Engineer: The binder covers a largely helical face of the transcriptional regulator MntR from Clostridium sp. HMP27, where glycines, leucines and a methionine lie beside charged residues.

The target sequence: MLTEEGKQMGGLLLTRHNIIESFLKLISPKGDVLEQTEKIEHALTPETIKNLNYFLDFLNKNPDIANKYNKYLMDKDM

The starting minibinder, 81 residues long: MSDKEFDAKEIVRLLVEAMDNGDKDAVQILIDEILKSPIRLLRVMRLLFMQVEKSDDPNNKGLYRAFELSVGIYKKYFPNQ

Predicted structure:
Amino acid sequence: MLTEEGKQMGGLLLTRHNIIESFLKLISPKGDVLEQTEKIEHALTPETIKNLNYFLDFLNKNPDIANKYNKYLMDKDM
Amino acid sequence: MSDKEFDAKEIVRLLVEAMDNGDKDAVQILIDEILKSPIRLLRVMRLLFMQVEKSDDPNNKGLYRAFELSVGIYKKYFPNQ
């Protein structure tokens, strides 16, 4: 049986991983983001992770902005 | 061993088995390998918790003990995180 602390820690670690991975996929769509995610997830503060999640939520709620950014990236890749 | 050669799934399987068997020497050997980098610890913890979330088996005591051990280690390694 897991402790309450174990449940909370497990949830936070998984959520942190997913937030960072999602961000890295956005800005580095051609890269292998899994290893980079793992390298930085222990270095970011919980506050930075929270604000990063707000940024991702903002893009999810504004797909026109996210699409403009993706187009910008494609134009750079020429 | 590089982190790329570190087979986290196999290490998790062995750790859970060692915890089930009460094999403290095997646990220590596996923990020593995991602690060679923080990437290994976080990778192992993520895999353990993913299995914990799927488990409804009360006989998975080794799994739960392995994860709780890793939580204690993480708190020691990253006390302000």
């Amino acid at each position: 049986m897991l402790t309450e602390e174990g449940k909370q820690m497990g949830g936070l670690l998984l959520t942190r991983h997913n937030i960072i991975e999602s961000f890295l996929k956005l800005i580095s769509p051609k890269g292998d983001v899994l290893e980079q995610t793992e390298k930085i997830e222990h270095a970011l503060t919980p506050e930075t992770i929270k604000n990063l999640n707000y940024f991702l939520d903002f893009l999810n709620k504004n797909p026109d902005i996210a699409n403009k950014y993706n187009k910008y990236l494609m134009d750079k890749d020429m | 061993m590089s982190d790329k050669e570190f087979d986290a799934k196999e290490i998790v399987r062995l750790l859970v088995e060692a915890m089930d068997n009460g094999d403290k020497d095997a646990v220590q050997i596996l923990i020593d390998e995991i602690l060679k980098s923080p990437i290994r610890l976080l990778r192992v913890m993520r895999l353990l918790f993913m299995q914990v979330e799927k488990s409804d088996d009360p006989n998975n005591k080794g799994l739960y003990r392995a994860f709780e051990l890793s939580v204690g280690i993480y708190k020691k390694y990253f006390p302000n995180q």

Analyst: Every structure and effect on binding here is computed, not measured. The binder meets that face mainly through helices 3 and 4. Each candidate is compared with the parent sequence, the best design so far.

Engineer: What does L42K+V52G+K75Y do?

Analyst: It gives a poorer predicted binder, with no reliable placement on the target. In the parent sequence, Leu42 rests against the target's Glu41 and His42, Val52 grazes its Leu2, and Lys75 forms a salt bridge with its Glu5. Tyrosine cannot keep that charge pair, though any of the edits could be responsible.

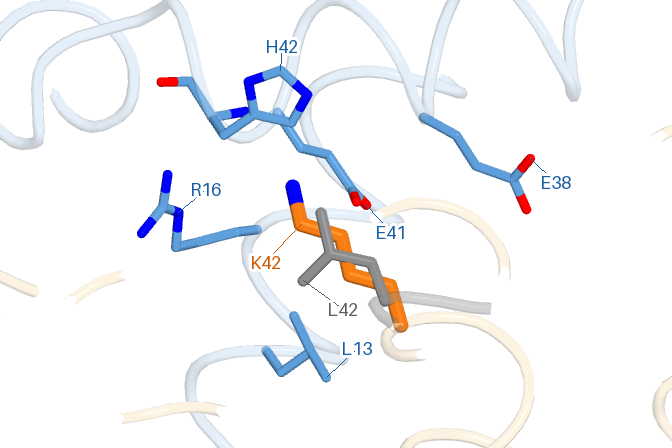
L42K near the target's Glu38, Glu41 and His42, with the old side chain gray, the new one orange and target residues blue. Only one of the repeated predictions is pictured each time, with dashes for its possible hydrogen bonds; a bond that most other predictions lack is treated as absent in the text.

Engineer: How about F49Y+V71A?

Analyst: This is a better predicted binder and becomes the parent sequence. On helix 3, Phe49 covers the target's Gly10 and Gly11; tyrosine also reaches its Leu2 and Leu14. Glycines leave backbone exposed, which may suit a flat ring. On helix 4, Ala71 only brushes the target's Met9, where valine packs, while the binder's Met45 and Lys75 gain contact there. Neither edit can take sole credit.

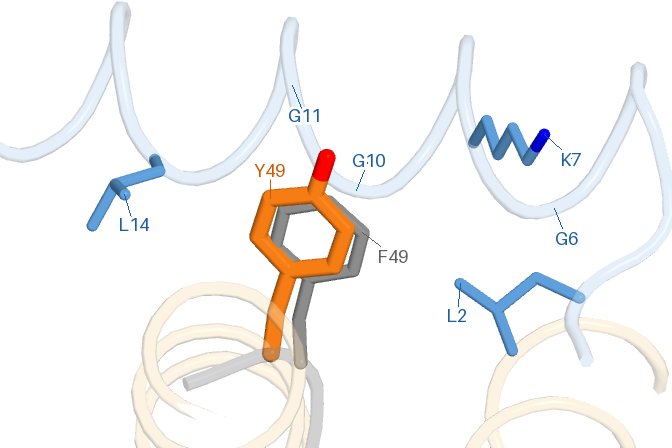
F49Y beside the target's Leu2, Gly10, Gly11 and Leu14.

Engineer: And R43M+R46Y+Y49R?

Analyst: Predicted binding is much poorer, and the complex becomes uncertain. Both original arginines pair with the target's Glu38, and Arg46 also hydrogen-bonds to its His17. The edits remove those charges and put another over the glycine patch, probably a poor match on both fronts.

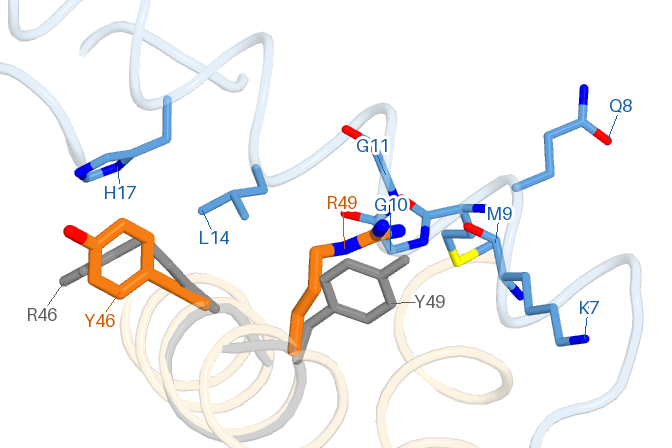
R46Y+Y49R overlaid on the parent sequence's pose, near the target's Gly10, Gly11, Leu14 and His17.

Engineer: What comes of I39V+F67E+E68A?

Analyst: A far poorer predicted binder, without a dependable docking position. Ile39 ordinarily packs against the target's Glu38 and Lys39, Phe67 covers its Leu2, Gly6 and Gly10, and Glu68 hydrogen-bonds to its Thr3. Alanine loses that side-chain bonding, and glutamate may be costly to bury where the ring sits.

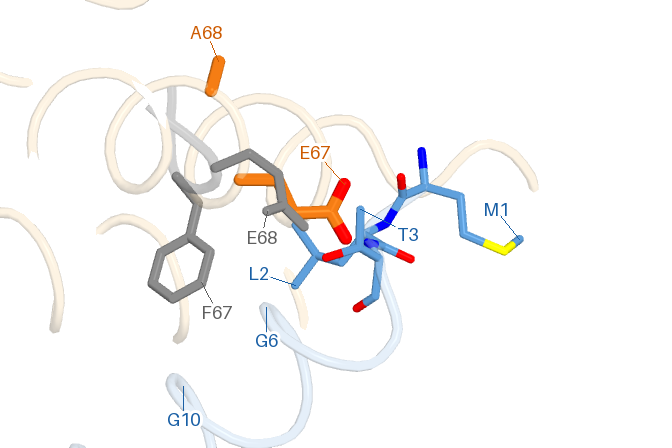
F67E+E68A overlaid on the parent sequence's pose, near the target's Leu2, Thr3, Gly6 and Gly10.

Engineer: How does Y74N+K75Q fare?

Analyst: It is a much poorer predicted binder, and its placement is unclear. Tyr74 hydrogen-bonds to the target's Arg16, while Lys75 lies along its Met9 and pairs with its Glu5. The shorter, neutral amides plausibly lack the reach and charge for these jobs.

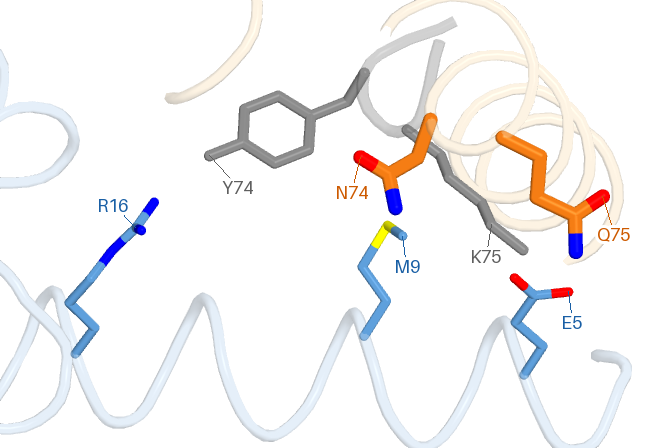
Y74N+K75Q overlaid on the parent sequence's pose, near the target's Glu5, Met9 and Arg16.

Engineer: What about R43H+R46H+Y64F?

Analyst: The result is a poorer predicted binder with no trustworthy arrangement. Histidine is shorter than arginine and mostly neutral, so it probably cannot replace the salt bridges to the target's Glu38. Tyr64, which touches the target's Met1 and Leu2, also loses its hydroxyl, with unknown effect.

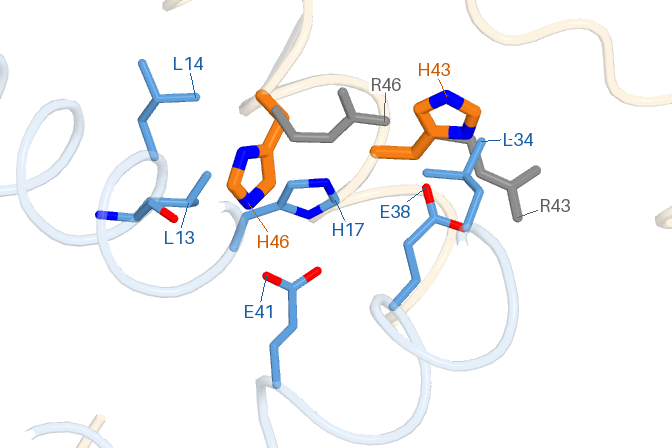
R43H+R46H overlaid on the parent sequence's pose, near the target's Leu14, His17 and Glu38.

Engineer: And F67K+E68A?

Analyst: This makes a far poorer predicted binder, with no well-defined complex. Either charge at position 67 has now fared badly, suggesting that the target's Leu2 and Gly6 prefer a nonpolar cover. However, both candidates also remove Glu68's hydrogen bonds to the target's Thr3.

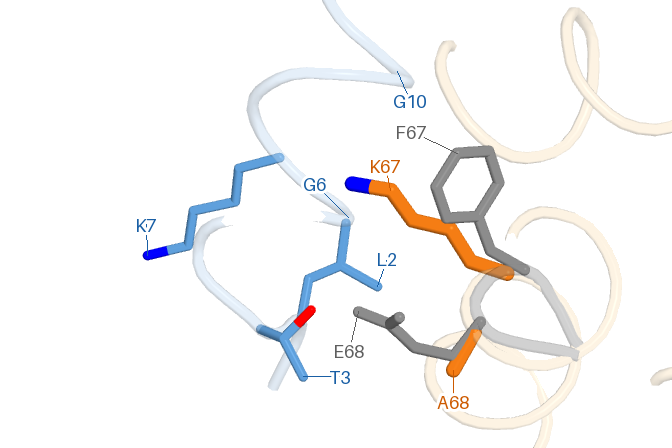
F67K+E68A overlaid on the parent sequence's pose, near the target's Leu2, Thr3 and Gly6.

Engineer: What happens with D25Q+M45F+N60K?

Analyst: Predicted binding is about the same, so the parent sequence stays. On helix 3, Phe45 keeps methionine's contacts with the target's Met9 and Leu13 and adds its Gly10, while Tyr49 trades the target's Leu2 for its Lys7. Binder positions 25 and 60 make no lasting contact. An added contact need not mean a gain.

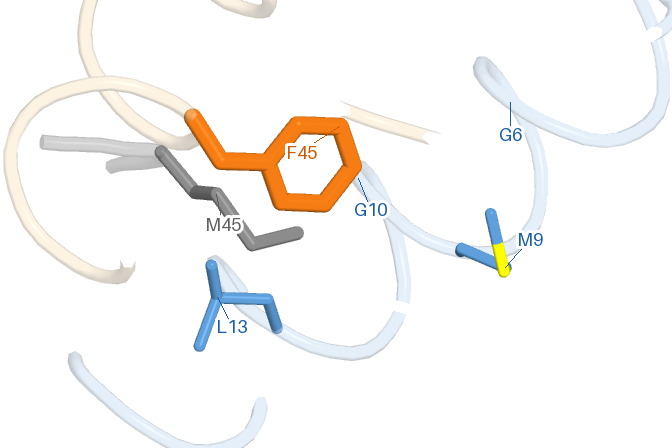
M45F beside the target's Met9, Gly10 and Leu13.

Engineer: How does R46Y+F67V compare?

Analyst: It is a much poorer predicted binder and cannot be positioned reliably. Arg46 lies along the target's Leu13 and Leu14 while bonding to its His17 and Glu38, and tyrosine lacks the charge for that double role. Valine also offers less cover for the target's Gly6 than Phe67. Either loss could matter.

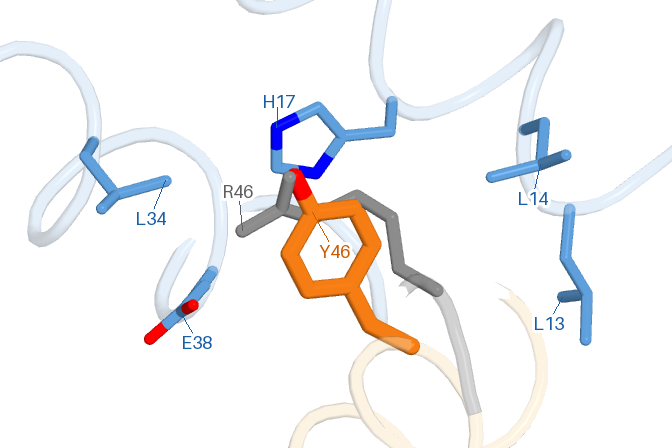
R46Y near the target's Leu13, Leu14, His17 and Glu38.

Engineer: What does L42S+M45F give?

Analyst: A far better predicted binder, which becomes the parent sequence. Ser42 only skims the target's Glu41 and His42, where leucine packs, and Phe45 again spans its Met9, Gly10 and Leu13. The binder's Tyr74 gains packing on the target's Leu13 and a hydrogen bond to its His42. Since M45F brings no gain in its earlier company, serine seems important, alone or with the ring, perhaps by making room for its neighbours.

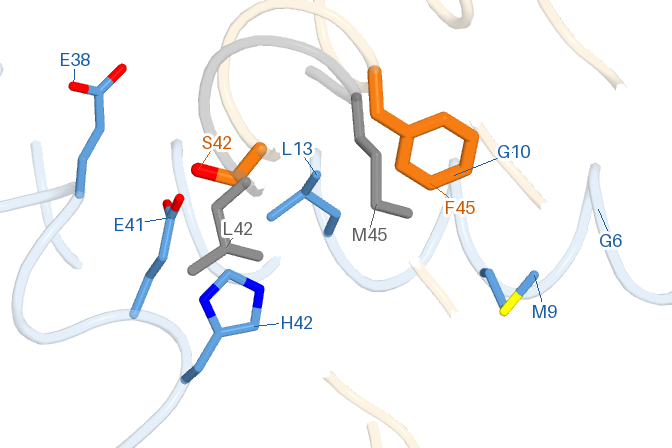
L42S+M45F near the target's Met9, Leu13, Glu41 and His42.

Engineer: And V12I+N60K+S70I?

Analyst: This is a better predicted binder and takes over as the parent sequence. These positions, in helix 1, a loop and helix 4, have no steady target contact before or after, and Glu68 loses a hydrogen bond to the target's Thr3. The contacts do not explain the gain.

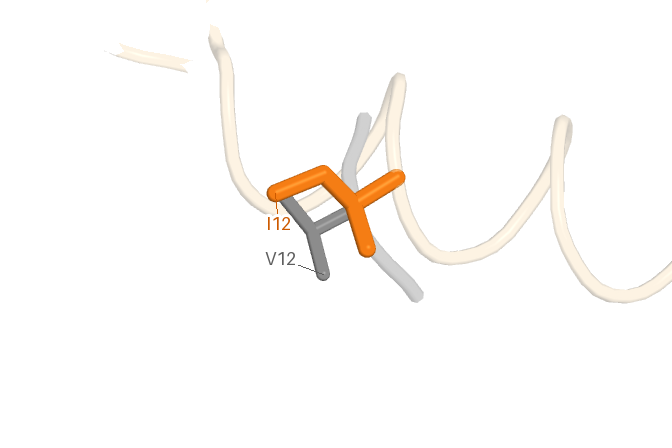
V12I, with no target residue close enough to draw.

Engineer: What about Q51E+K54E?

Analyst: It is an essentially equal predicted binder and is not kept. Neither helix 3 position engages the target, before or after. Glu68 regains its bond to the target's Thr3, while the binder's Tyr74 and Gln81 lose theirs to its Arg16.

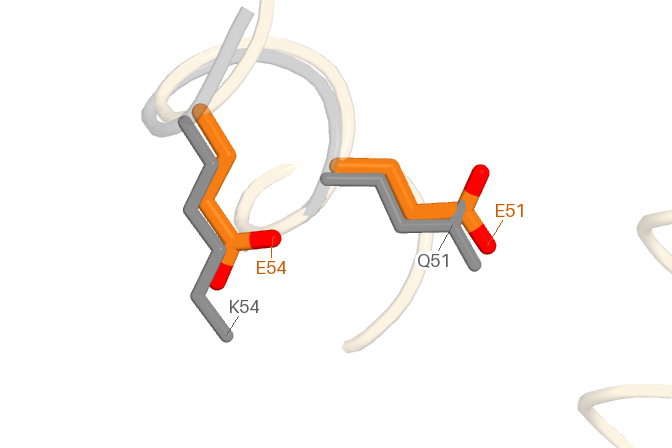
Q51E+K54E, with no target residue near enough to show.

Engineer: How does I39T+F67Y+K75F do?

Analyst: Predicted binding is far poorer. Thr39 keeps the target's Glu38 but loses its Lys39. Tyr67 adds contact with the target's Leu2 and a hydrogen bond to its Gly6 backbone. Phe75 still packs on the target's Glu5 and Met9, but the salt bridge is gone. The losses may outweigh the new bond, or the hydroxyl may itself fit badly.

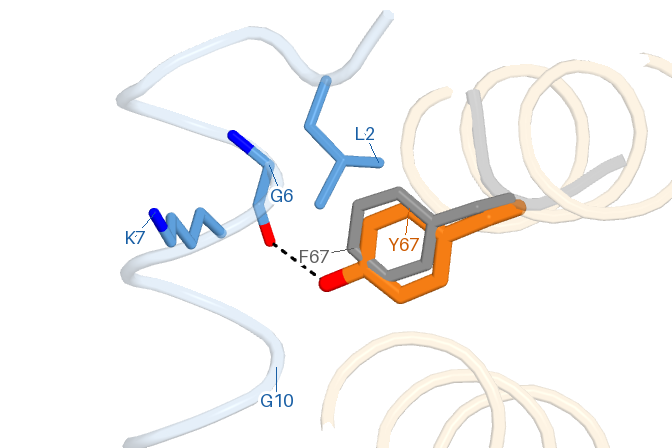
F67Y beside the target's Leu2, Gly6, Lys7 and Gly10.

Engineer: And R46F+Y49L+K75E?

Analyst: That yields a much poorer predicted binder, with an unresolved binding geometry. Phenylalanine cannot make Arg46's bonds to the target's His17 and Glu38, leucine lacks Tyr49's flat face for the glycines, and Glu75 would probably repel the target's Glu5.

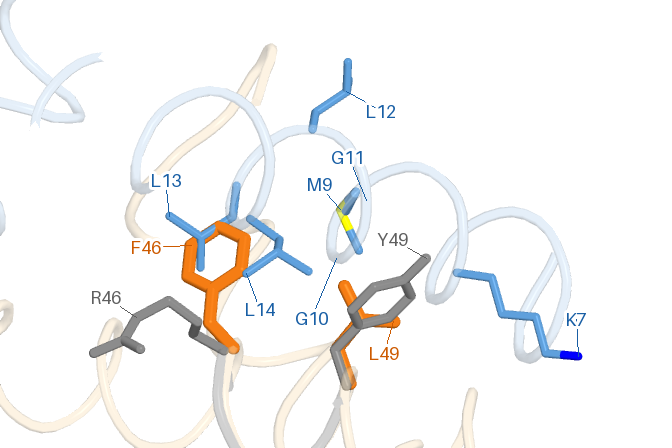
R46F+Y49L overlaid on the parent sequence's pose, near the target's Gly10, Gly11, Leu13 and Leu14.

Engineer: What is the effect of D25Q+Q51E+R65D?

Analyst: Predicted binding hardly changes, and the parent sequence stands. These positions, on helices 2, 3 and 4, make no persistent target contact in either form, which may be why even a charge reversal is tolerated.

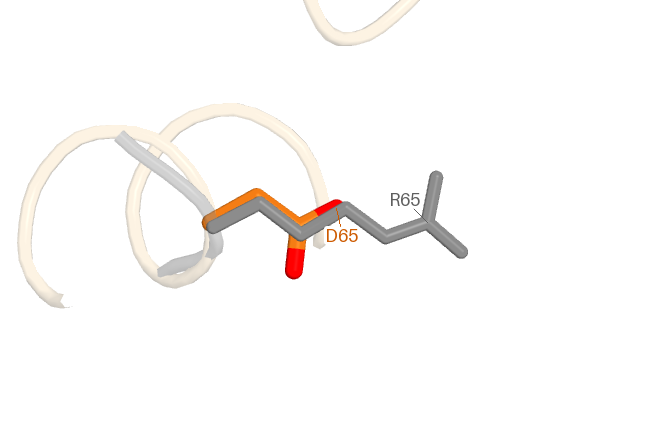
R65D, with no target residue close enough to draw.

Engineer: How about Y49H+Y74Q?

Analyst: It is a far poorer predicted binder, lacking a credible docked structure. Tyr49 stretches across the target's Lys7, Gly10, Gly11 and Leu14. Tyr74 packs on its Met9 and Leu13 and hydrogen-bonds to its Arg16 and His42. Smaller polar replacements probably cannot cover as much surface.

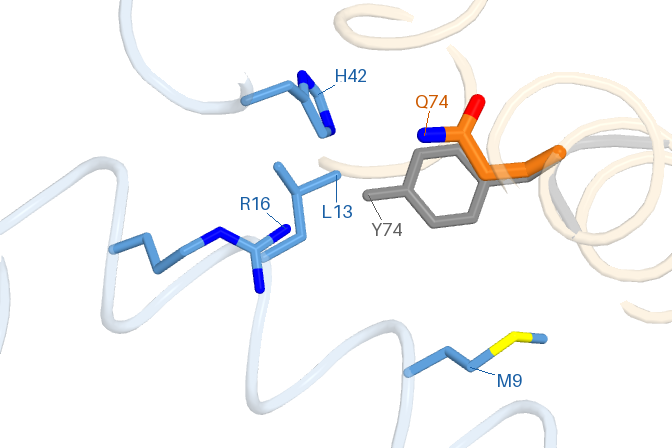
Y74Q overlaid on the parent sequence's pose, near the target's Met9, Leu13, Arg16 and His42.

Engineer: What does K54E+K61P do?

Analyst: It leaves a comparable predicted binder and is not carried forward. Neither position holds a target contact before or after. Proline often disrupts helices, but position 61 lies at the start of helix 4, where it is usually easier to accommodate.

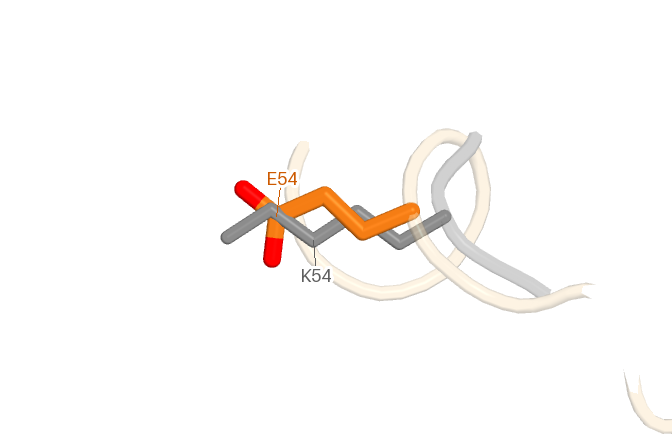
K54E, with no target residue near enough to show.

Engineer: And S42V+Y74L+K75N?

Analyst: This is a much poorer predicted binder, with its position on the target in doubt. Leucine cannot make Tyr74's hydrogen bonds to the target's Arg16 and His42, and asparagine cannot make Lys75's salt bridge to its Glu5. Valine may also crowd the space serine leaves, though the effects cannot be separated.

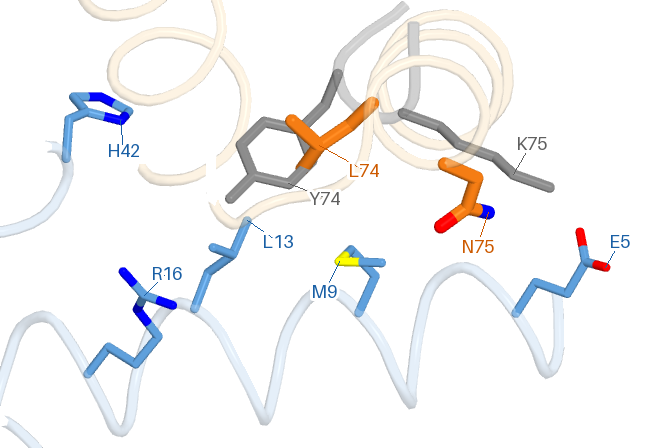
Y74L+K75N near the target's Glu5, Met9, Arg16 and His42.

Engineer: What comes of M50L+A71L+F78Y?

Analyst: A poorer predicted binder. Leu50 keeps methionine's contact with the target's Leu14, and Tyr78, in a loop, keeps phenylalanine's with its His42. Leu71 packs against the target's Met9, which alanine only grazes, while Tyr74 loses its bond to the target's Arg16. Extra bulk at position 71 may displace helix 4, but that is an inference.

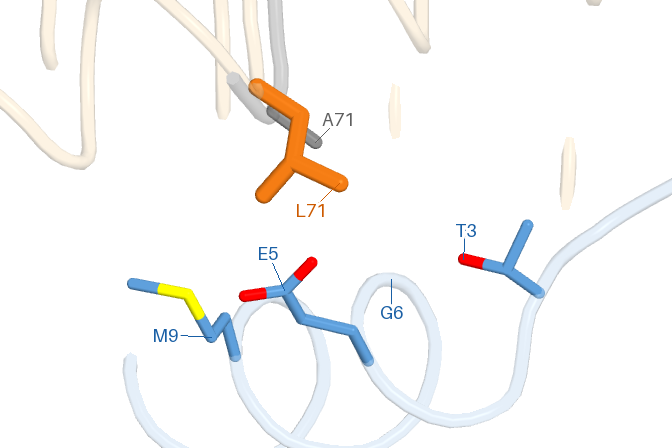
A71L near the target's Thr3, Glu5, Gly6 and Met9.

Engineer: Which design is best overall?

Analyst: The one carrying V12I+L42S+M45F+F49Y+N60K+S70I+V71A. It is a far better predicted binder than the start, and its interface is modelled with confidence.

Its sequence: MSDKEFDAKEIIRLLVEAMDNGDKDAVQILIDEILKSPIRLSRVFRLLYMQVEKSDDPNKKGLYRAFELIAGIYKKYFPNQ

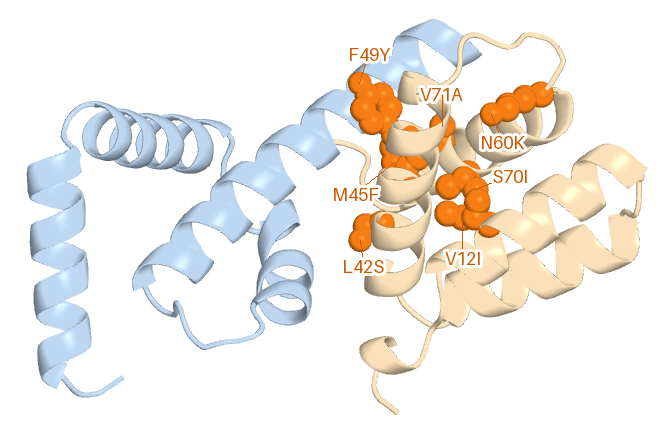
The final complex, with the target pale blue, the binder pale orange and side chains that differ from the start as orange spheres.

Engineer: So what does this target want from a binder?

Analyst: The predictions favor aromatic rings over the target's glycine-rich, nonpolar patch: Phe45 on Met9, Gly10 and Leu13, Tyr49 on Gly10, Gly11 and Leu14, and Phe67 on Gly6. The binder's Tyr74 combines packing with hydrogen bonds to the target's Arg16 and His42.

Around that patch, they favor long, positive side chains, with Arg43 and Arg46 facing the target's Glu38 and Lys75 facing its Glu5. Small residues at binder positions 42 and 71 accompany gains, possibly by leaving room for the larger ones.

The changes to avoid are removing those positive charges, shrinking the rings, putting charge over the glycines and adding bulk at the small positions. Because the edits come in groups, these patterns are firmer than the predicted effect of any single substitution.